# Tuning a minibinder against a family I36 peptidase inhibitor

The starting design is a 67-residue minibinder that lays its third and fourth strands against strands of its target, a protein of peptidase inhibitor family I36 from Actinomycetota.

Target sequence: MTSPRTRRRAPLTVALATLLATGATAVGAPAANAATDSWSCWLGASSACSYDRHTLRSARGSNPDNRKVGAGASTSTSQNQLYGDWSWGFGYACKFLYADRVLYPLIKNGGSTTATFYGSSTYGSGAASC

Starting binder sequence: KRYKLKRLNPDGTDTDTDTDIDSDGNPIVILPDGTTQTIFAFNPDGSEAKSITFTAKDGTKYQLTQL

Folding the sequences together gives this model.
């Protein structure tokens, strides 16, 4: 009898995900976590802000009032230089990045009300997270 | 482009503080420990924001204004 806690679903497929004891889908190095930044910006409707550029693993945005938030990345500070698309969510959004180049992380207010939006990014050689 | 950076102190006063510019023309905030941060903001139309209030990773609040 295996630990009953870790298997409530059968998404399966599984045959190939034989390492999934907890439902984790990635086989990453178990080593140190990637470095992180965190910031916040007071953003009006549809406004965005960036933070320090790095070789990003993820860009994340949040809002504690469940407001629509975007997470993204860009190759420069121009809005026309997005790396891929925005990731959108209510209260939280994350864009997972596997770029081999330096990017600016972005967060965006997707709602209509000016509010504080919180950003974080992970970068460097450690394990990425969203 | 030129920028003015103010640190927003907890007591309600503001302190002008140093900026630099990266190779893309974006402002660099220099923290007290000597590390640097890049910050940039967009208006809804995608143009650069004239002013933004942000909190850096050390918890300090700033207002950056494009001159």
């Amino acid at each position: 009898m295996t630990s009953p806690r870790t298997r409530r679903r059968a998404p399966l497929t599984v045959a190939l995900a034989t390492l999934l004891a907890t439902g984790a889908t990635a086989v990453g190095a178990p080593a140190a976590n990637a470095a992180t930044d965190s910031w916040s910006c007071w953003l009006g409707a549809s406004s965005a802000c960036s933070y320090d550029r790095h070789t990003l693993r993820s860009a994340r945005g949040s809002n504690p009032d469940n407001r629509k938030v975007g997470a993204g990345a860009s190759t420069s500070t121009s809005q026309n230089q997005l790396y891929g698309d925005w990731s959108w969510g209510f209260g939280y959004a994350c864009k997972f990045l596997y770029a081999d180049r330096v990017l600016y992380p972005l967060i965006k207010n997707g709602g209509s009300t000016t509010a504080t939006f919180y950003g974080s990014s992970t970068y460097g050689s450690g394990a990425a997270s969203c | 482009k030129r920028y003015k950076l103010k640190r927003l102190n907890p007591d309600g006063t503001d302190t002008d503080t140093d900026t630099d510019i990266d190779s893309d023309g974006n402002p660099i905030v220099i923290l007290p420990d000597g590390t640097t941060q890049t910050i940039f903001a967009f208006n809804p139309d995608g143009s650069e924001a004239k002013s933004i209030t942000f909190t850096a990773k050390d918890g300090t609040k700033y207002q950056l204004t494009q001159l």

In the binder's strand 3, F40 and F42 form backbone hydrogen bonds with target S50 and A48, and both rest against the target loop at T77. In strand 4, binder T53 and T55 pair with target W42 and S40, while binder I52 and F54 cover target C41. From the binder's loops, D24 forms a salt bridge with target R53, and N26 hydrogen-bonds to target T77 and Y104.

All structures here are predicted, and each outcome is computed from the modelled interface rather than measured. Every candidate is made from the best design so far and compared with it, and its replacements carry forward only if it comes out ahead.

## 1. F40S

F40S, in strand 3, is predicted to be tolerated but brings no gain. Serine keeps the backbone pairing with target S50 and still contacts target T77, although packing against S50 is lost and the binder shifts. The aromatic ring therefore seems dispensable here.

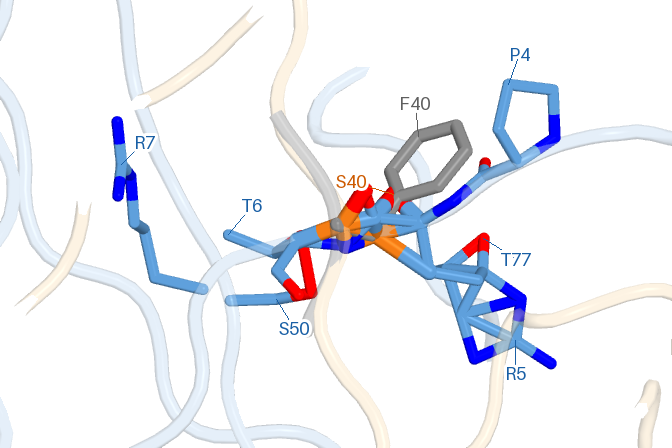
F40S near target S50, T77 and P4 to R7, with the old binder laid onto the new pose, the old side chain gray, the new one orange and target residues blue. In every panel, a dashed line is a polar contact in that particular model; some don't hold up in repeat predictions, and the text doesn't count them.

## 2. A56D

With A56D, in strand 4, the prediction is essentially unchanged. Alanine only grazes target Y51, and aspartate does little more, brushing target S38 and Y51. The neighboring binder K57 loses its backbone hydrogen bond to target Y51 at no evident net cost.

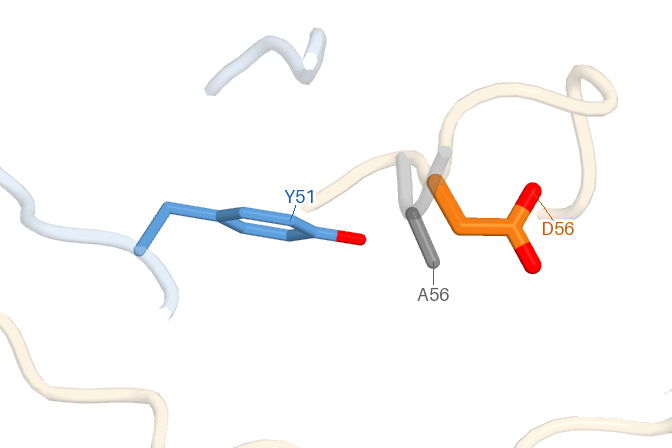
A56D beside target Y51.

## 3. I39V

The strand 3 replacement I39V comes out level with the starting design. Isoleucine lies at the fringe of target C41, S50 and Y51, whereas the shorter valine settles against Y51. This closer contact apparently adds too little to matter, and isoleucine stays.

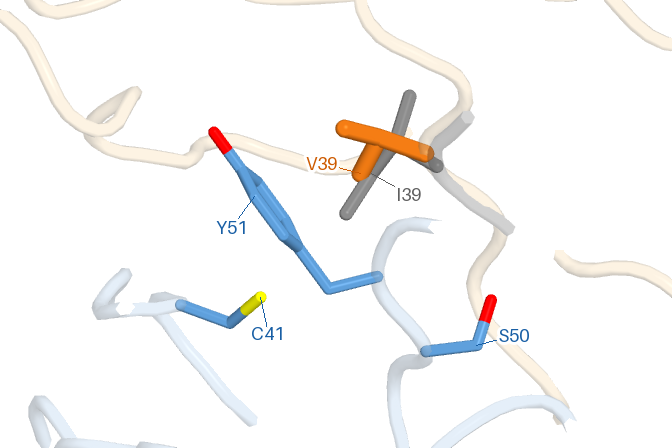
I39V with target C41, S50 and Y51.

## 4. F40K

F40K comes out ahead in the prediction and becomes the best design so far. Lysine preserves the backbone pairing with target S50 and the packing against target T77, and adds a hydrogen bond to T77. Contact with target C49 passes from binder A41 to I52.

A long chain with a polar tip plausibly suits this hydroxyl-bearing surface: phenylalanine has no side-chain donor, and serine may be too short to reach.

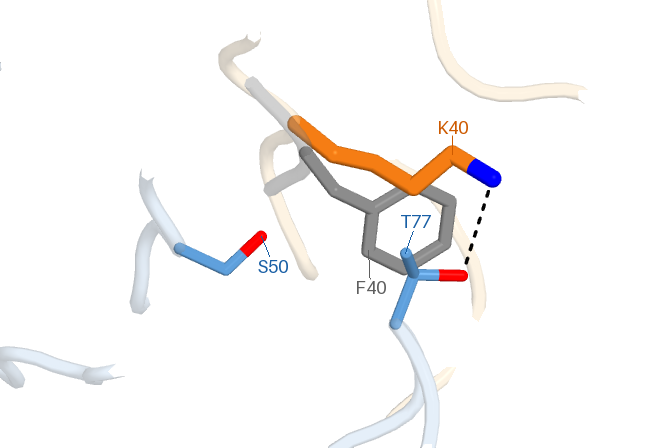
F40K with target S50 and T77.

## 5. I52R

I52R, in strand 4, is predicted to be severely damaging. Isoleucine sits against target C41 and C49, whose sulfur-containing side chains suit a nonpolar partner. With arginine, the binder cannot be placed reliably, so there are no new contacts to interpret. A long, charged side chain probably fits this patch poorly.

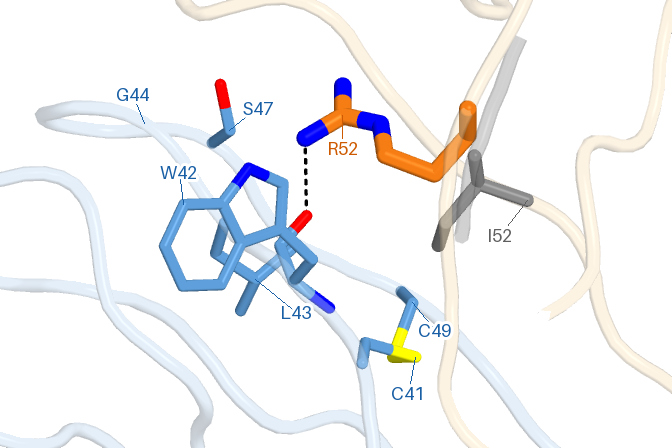
I52R among target C41, W42, L43, G44, S47 and C49.

## 6. K40M+S47T+T53A

The candidate K40M+S47T+T53A comes out behind in the prediction. Methionine still lies against target T77 but lacks lysine's hydrogen bond to it. In strand 4, alanine retains the backbone pairing with target W42 while giving up threonine's packing there. Binder loop position 47 makes no lasting target contact in either form. Either loss could contribute, but the effects of the replacements cannot be separated.

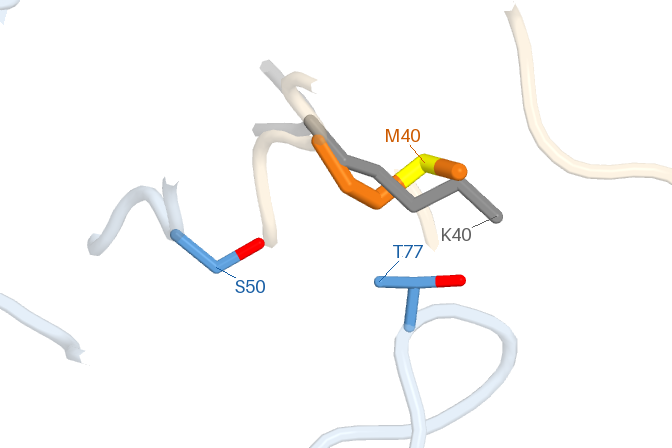
K40M with target S50 and T77.

## 7. F54L

The prediction puts F54L far behind the best design so far. Phenylalanine in strand 4 covers target C41, and with leucine no dependable arrangement of the complex emerges. Both residues are hydrophobic, so the size or flat face of the ring seems to matter. Aromatic rings often pack favorably against sulfur.

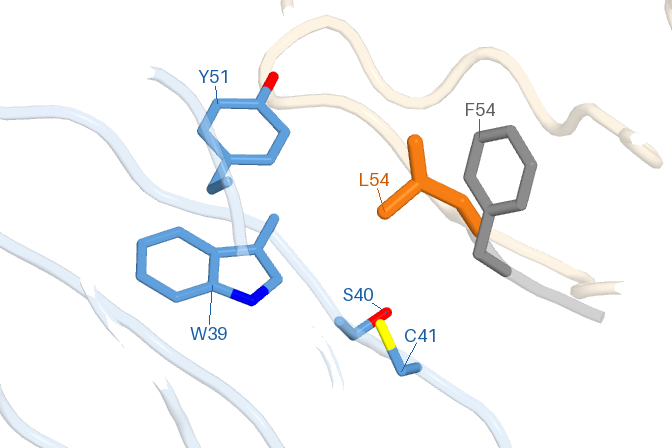
F54L near target W39, S40, C41 and Y51.

## 8. P44Y+I52M+F54T

Together, P44Y+I52M+F54T are predicted to be very damaging. Beforehand, the binder's loop proline touches target S46, its I52 meets target C41 and C49, and its F54 also meets C41. Afterward, the binder's placement is uncertain. Losing the ring at 54 is a reasonable suspect, given F54L, although the other replacements may share the blame.

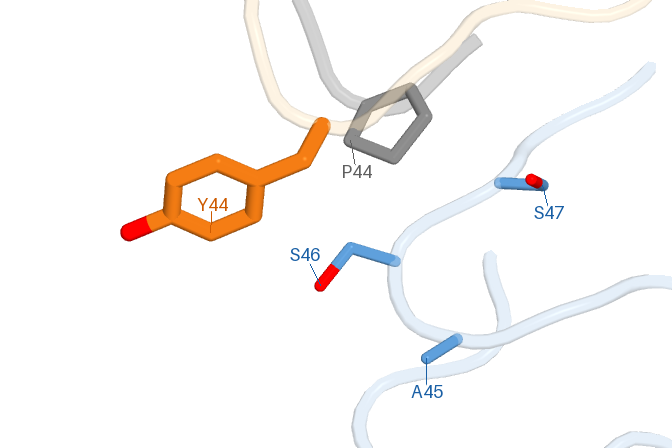
P44Y beside target A45, S46 and S47.

## 9. Q37R

Q37R, in strand 3, falls behind in the prediction. Like glutamine, arginine hydrogen-bonds to target Y51 and lies against it. It adds packing and a salt bridge with target D52, and binder I39 gains contact with target Y51. These contacts do not explain the setback, and they show why a new salt bridge is no guarantee of improvement.

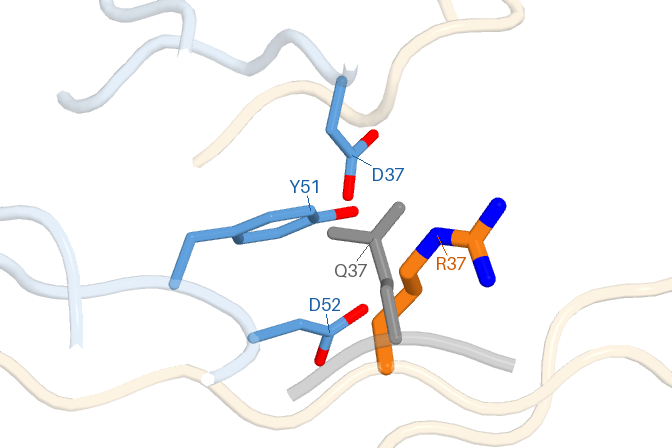
Q37R with target D37, Y51 and D52.

## 10. T36R

T36R, in strand 3, is predicted to be advantageous and joins F40K in the best design so far. Both threonine and arginine make only glancing contact with target D52. The gains appear elsewhere: binder Q37 packs against target D52, binder I39 against target Y51, and binder K57 pairs its backbone with target S38. A positive charge near the acidic D52 may help seat the binder, though no direct salt bridge appears.

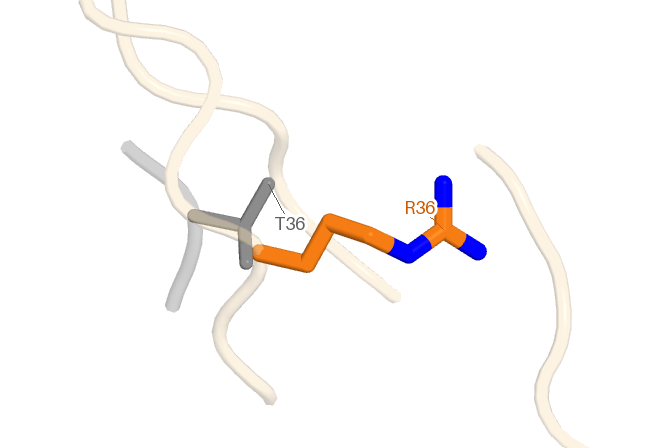
T36R, with no target residue close enough to be drawn.

## 11. F42L

F42L comes out far behind in the prediction. From strand 3, phenylalanine spans target A48, T77 and S78. Leucine keeps the backbone pairing and packing with A48 but loses the loop residues, and the binder moves. The ring appears to bridge the target's strand and loop in a way that leucine cannot.

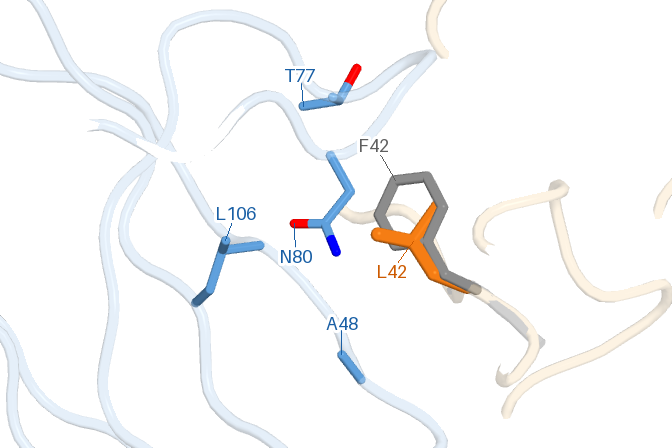
F42L with target A48, T77, N80 and L106, the old binder laid onto the new pose.

## 12. R36K

R36K is predicted to be tolerated, without a clear advantage, so arginine remains. Lysine likewise only skims target D52, while binder F42 picks up contact with target L106. The tie fits the idea that position 36 benefits from positive charge more than from a particular side-chain shape.

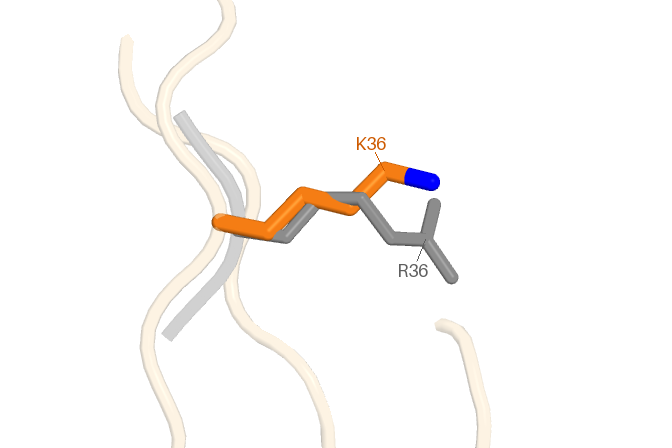
R36K, with no target residue near enough to appear.

## 13. G12P+I52V+T53E

G12P+I52V+T53E comes out ahead in the prediction, and all three replacements carry forward. Binder loop position 12 has no persistent target contact before or after. Valine keeps isoleucine's contact with target C41 but not C49, and glutamate preserves the backbone pairing with target W42.

New hydrogen bonds link binder T38 to target D52, the binder's K40 backbone to target S50, and its G46 backbone to target N80. Binder K40 loses its hydrogen bond to target T77, so that bond is evidently not essential. The interface may be settling more favorably overall, but no single replacement can be credited.

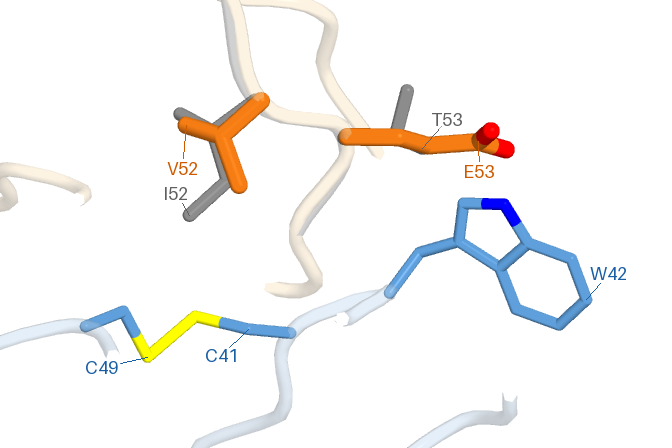
I52V and T53E with target C41, W42 and C49.

## 14. F42H

For F42H, the predicted damage is large. In the best design so far, phenylalanine nestles against target A48, T77 and N80; with histidine, the binder has no trustworthy position. Histidine is aromatic but smaller and more polar, which suggests that a flat ring alone is insufficient.

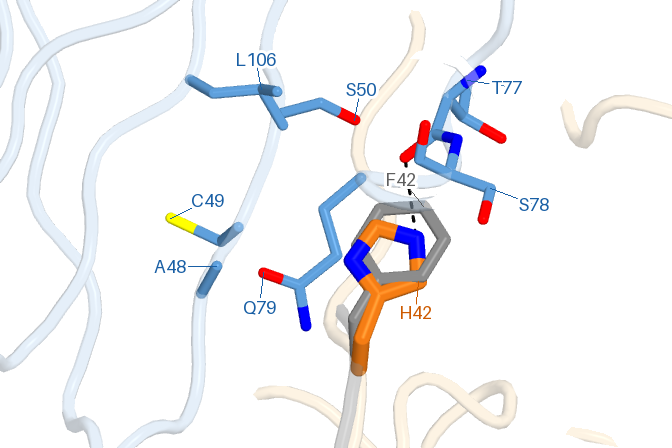
F42H among target A48 to S50, T77 to Q79 and L106.

## 15. F42E

F42E lands far behind in the prediction. Glutamate keeps the backbone pairing with target A48, touches target S78 and hydrogen-bonds to S78 and Q79, but loses the ring's packing against target A48, T77 and N80. Binder N26 and N43 gain contacts with the same target loop, while the recently gained hydrogen bonds from binder T38 and G46 disappear. The new polar contacts seem a poor exchange for a well-fitted hydrophobic ring.

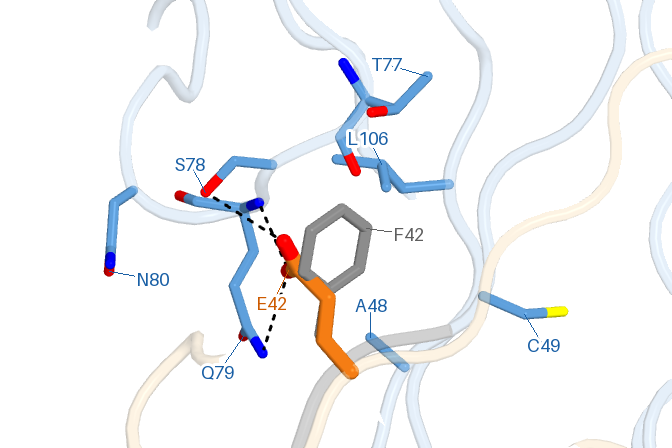
F42E with target A48, C49, T77 to N80 and L106.

## 16. P44F+V52L+T55F

The combination P44F+V52L+T55F is predicted to be highly damaging. The binder's proline had rested on target S46 and its valine on target C41, while its threonine made backbone and side-chain hydrogen bonds with target S40. The candidate yields no reliable complex. Every replacement adds bulk, and T55F also removes a hydroxyl, so crowding and a lost hydrogen bond are both possible causes.

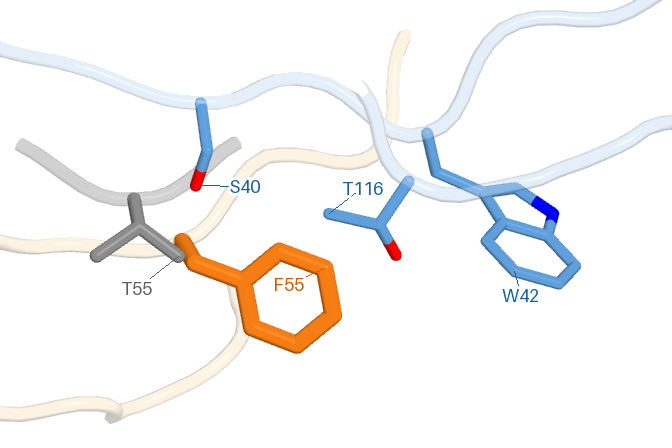
T55F near target S40, W42 and T116.

## 17. A41W

With A41W, the candidate trails by a wide margin in the prediction. Alanine only lightly touches target A48 and C49, yet tryptophan leaves the binder without a credible placement. Position 41 lies between strand 3 residues that pair with the target backbone, so a bulky ring probably forces the strands apart. Light contact need not mean spare room.

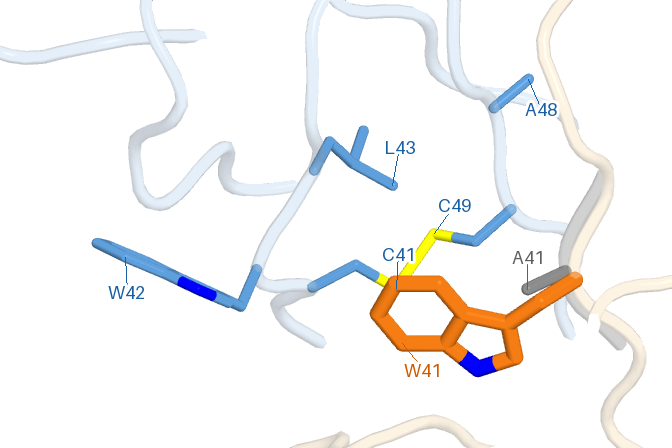
A41W among target C41, W42, L43, A48 and C49.

## 18. F42I

F42I is predicted to be strongly damaging. Isoleucine retains the pairing with target A48 and packing against A48 and T77, but misses target N80. The hydrogen bonds gained by binder T38, K40 and G46 in candidate 13 vanish. Binder D22 gains a salt bridge with target R53 and a hydrogen bond to target Y104, evidently without compensating. As with leucine, a branched aliphatic chain seems unable to stand in for the ring.

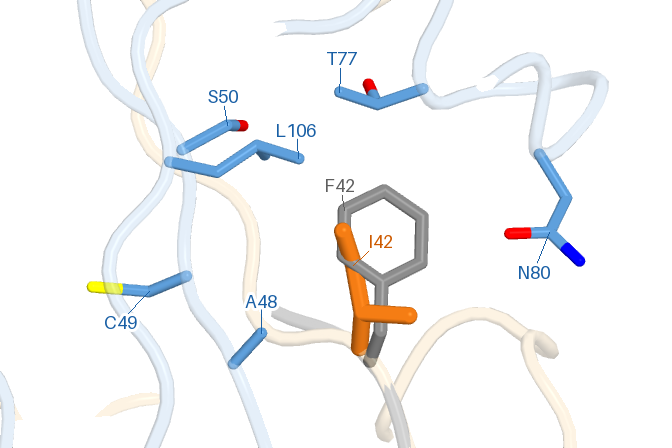
F42I with target A48 to S50, T77, N80 and L106.

## 19. E53L

E53L comes out far behind in the prediction. Leucine maintains the backbone pairing with target W42 and adds packing against it, but hydrogen bonds from binder T38 to target D52 and from binder G46 to target N80 are lost. The local gain may disturb the fit elsewhere. Glutamate is thus favored over leucine, although this does not establish its advantage over the original threonine.

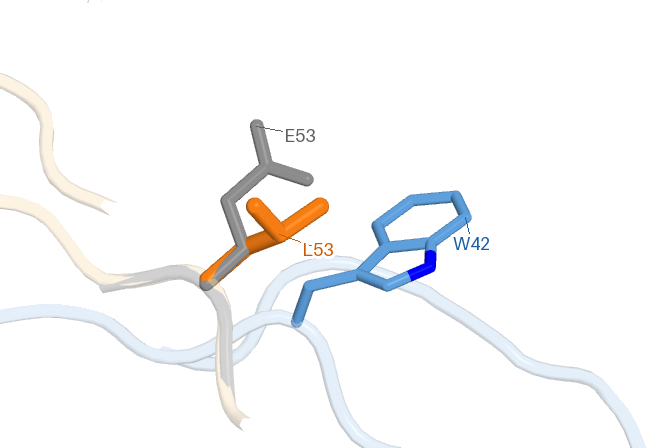
E53L beside target W42.

## The resulting design

The best design overall is candidate 13, which carries G12P+T36R+F40K+I52V+T53E. It comes out far ahead of the starting design in the prediction, and its interface is modelled with confidence.

Final binder sequence: KRYKLKRLNPDPTDTDTDTDIDSDGNPIVILPDGTRQTIKAFNPDGSEAKSVEFTAKDGTKYQLTQL

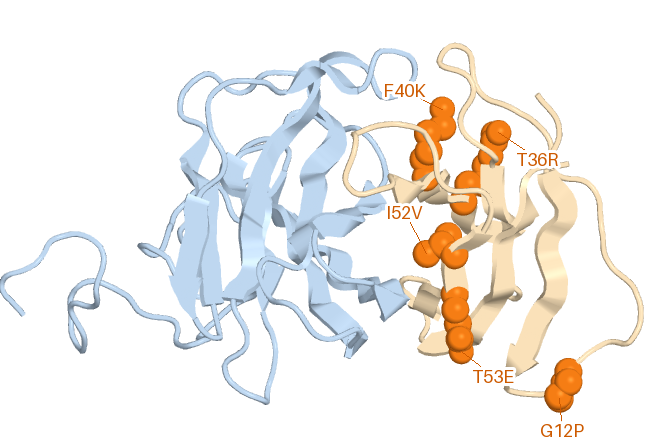
The whole final complex, with the target pale blue, the binder pale orange and the side chains that differ from the start as orange spheres.

## What this target wants from a binder

The predictions favor a binder that pairs its backbone with the target's strands: binder positions 40 and 42 with target S50 and A48, and binder positions 53 and 55 with target W42 and S40.

On that framework, they favor phenylalanine at binder position 42, against target A48, T77 and N80, and again at 54, against target C41. A compact hydrophobic residue, valine or isoleucine, suits position 52, and small alanine suits 41. Around this core, the preferred binder side chains are polar: lysine at 40, arginine or lysine at 36, glutamine over arginine at 37, and glutamate over leucine at 53. Binder P44 and T55 are sensible to retain, though they were changed only alongside other residues.

The predictions disfavor aliphatic or polar substitutes for the ring at 42, leucine at 54, arginine at 52 and great bulk at 41. They also caution against judging a replacement by one new contact, since an added salt bridge or hydrophobic contact can accompany a poorer interface overall.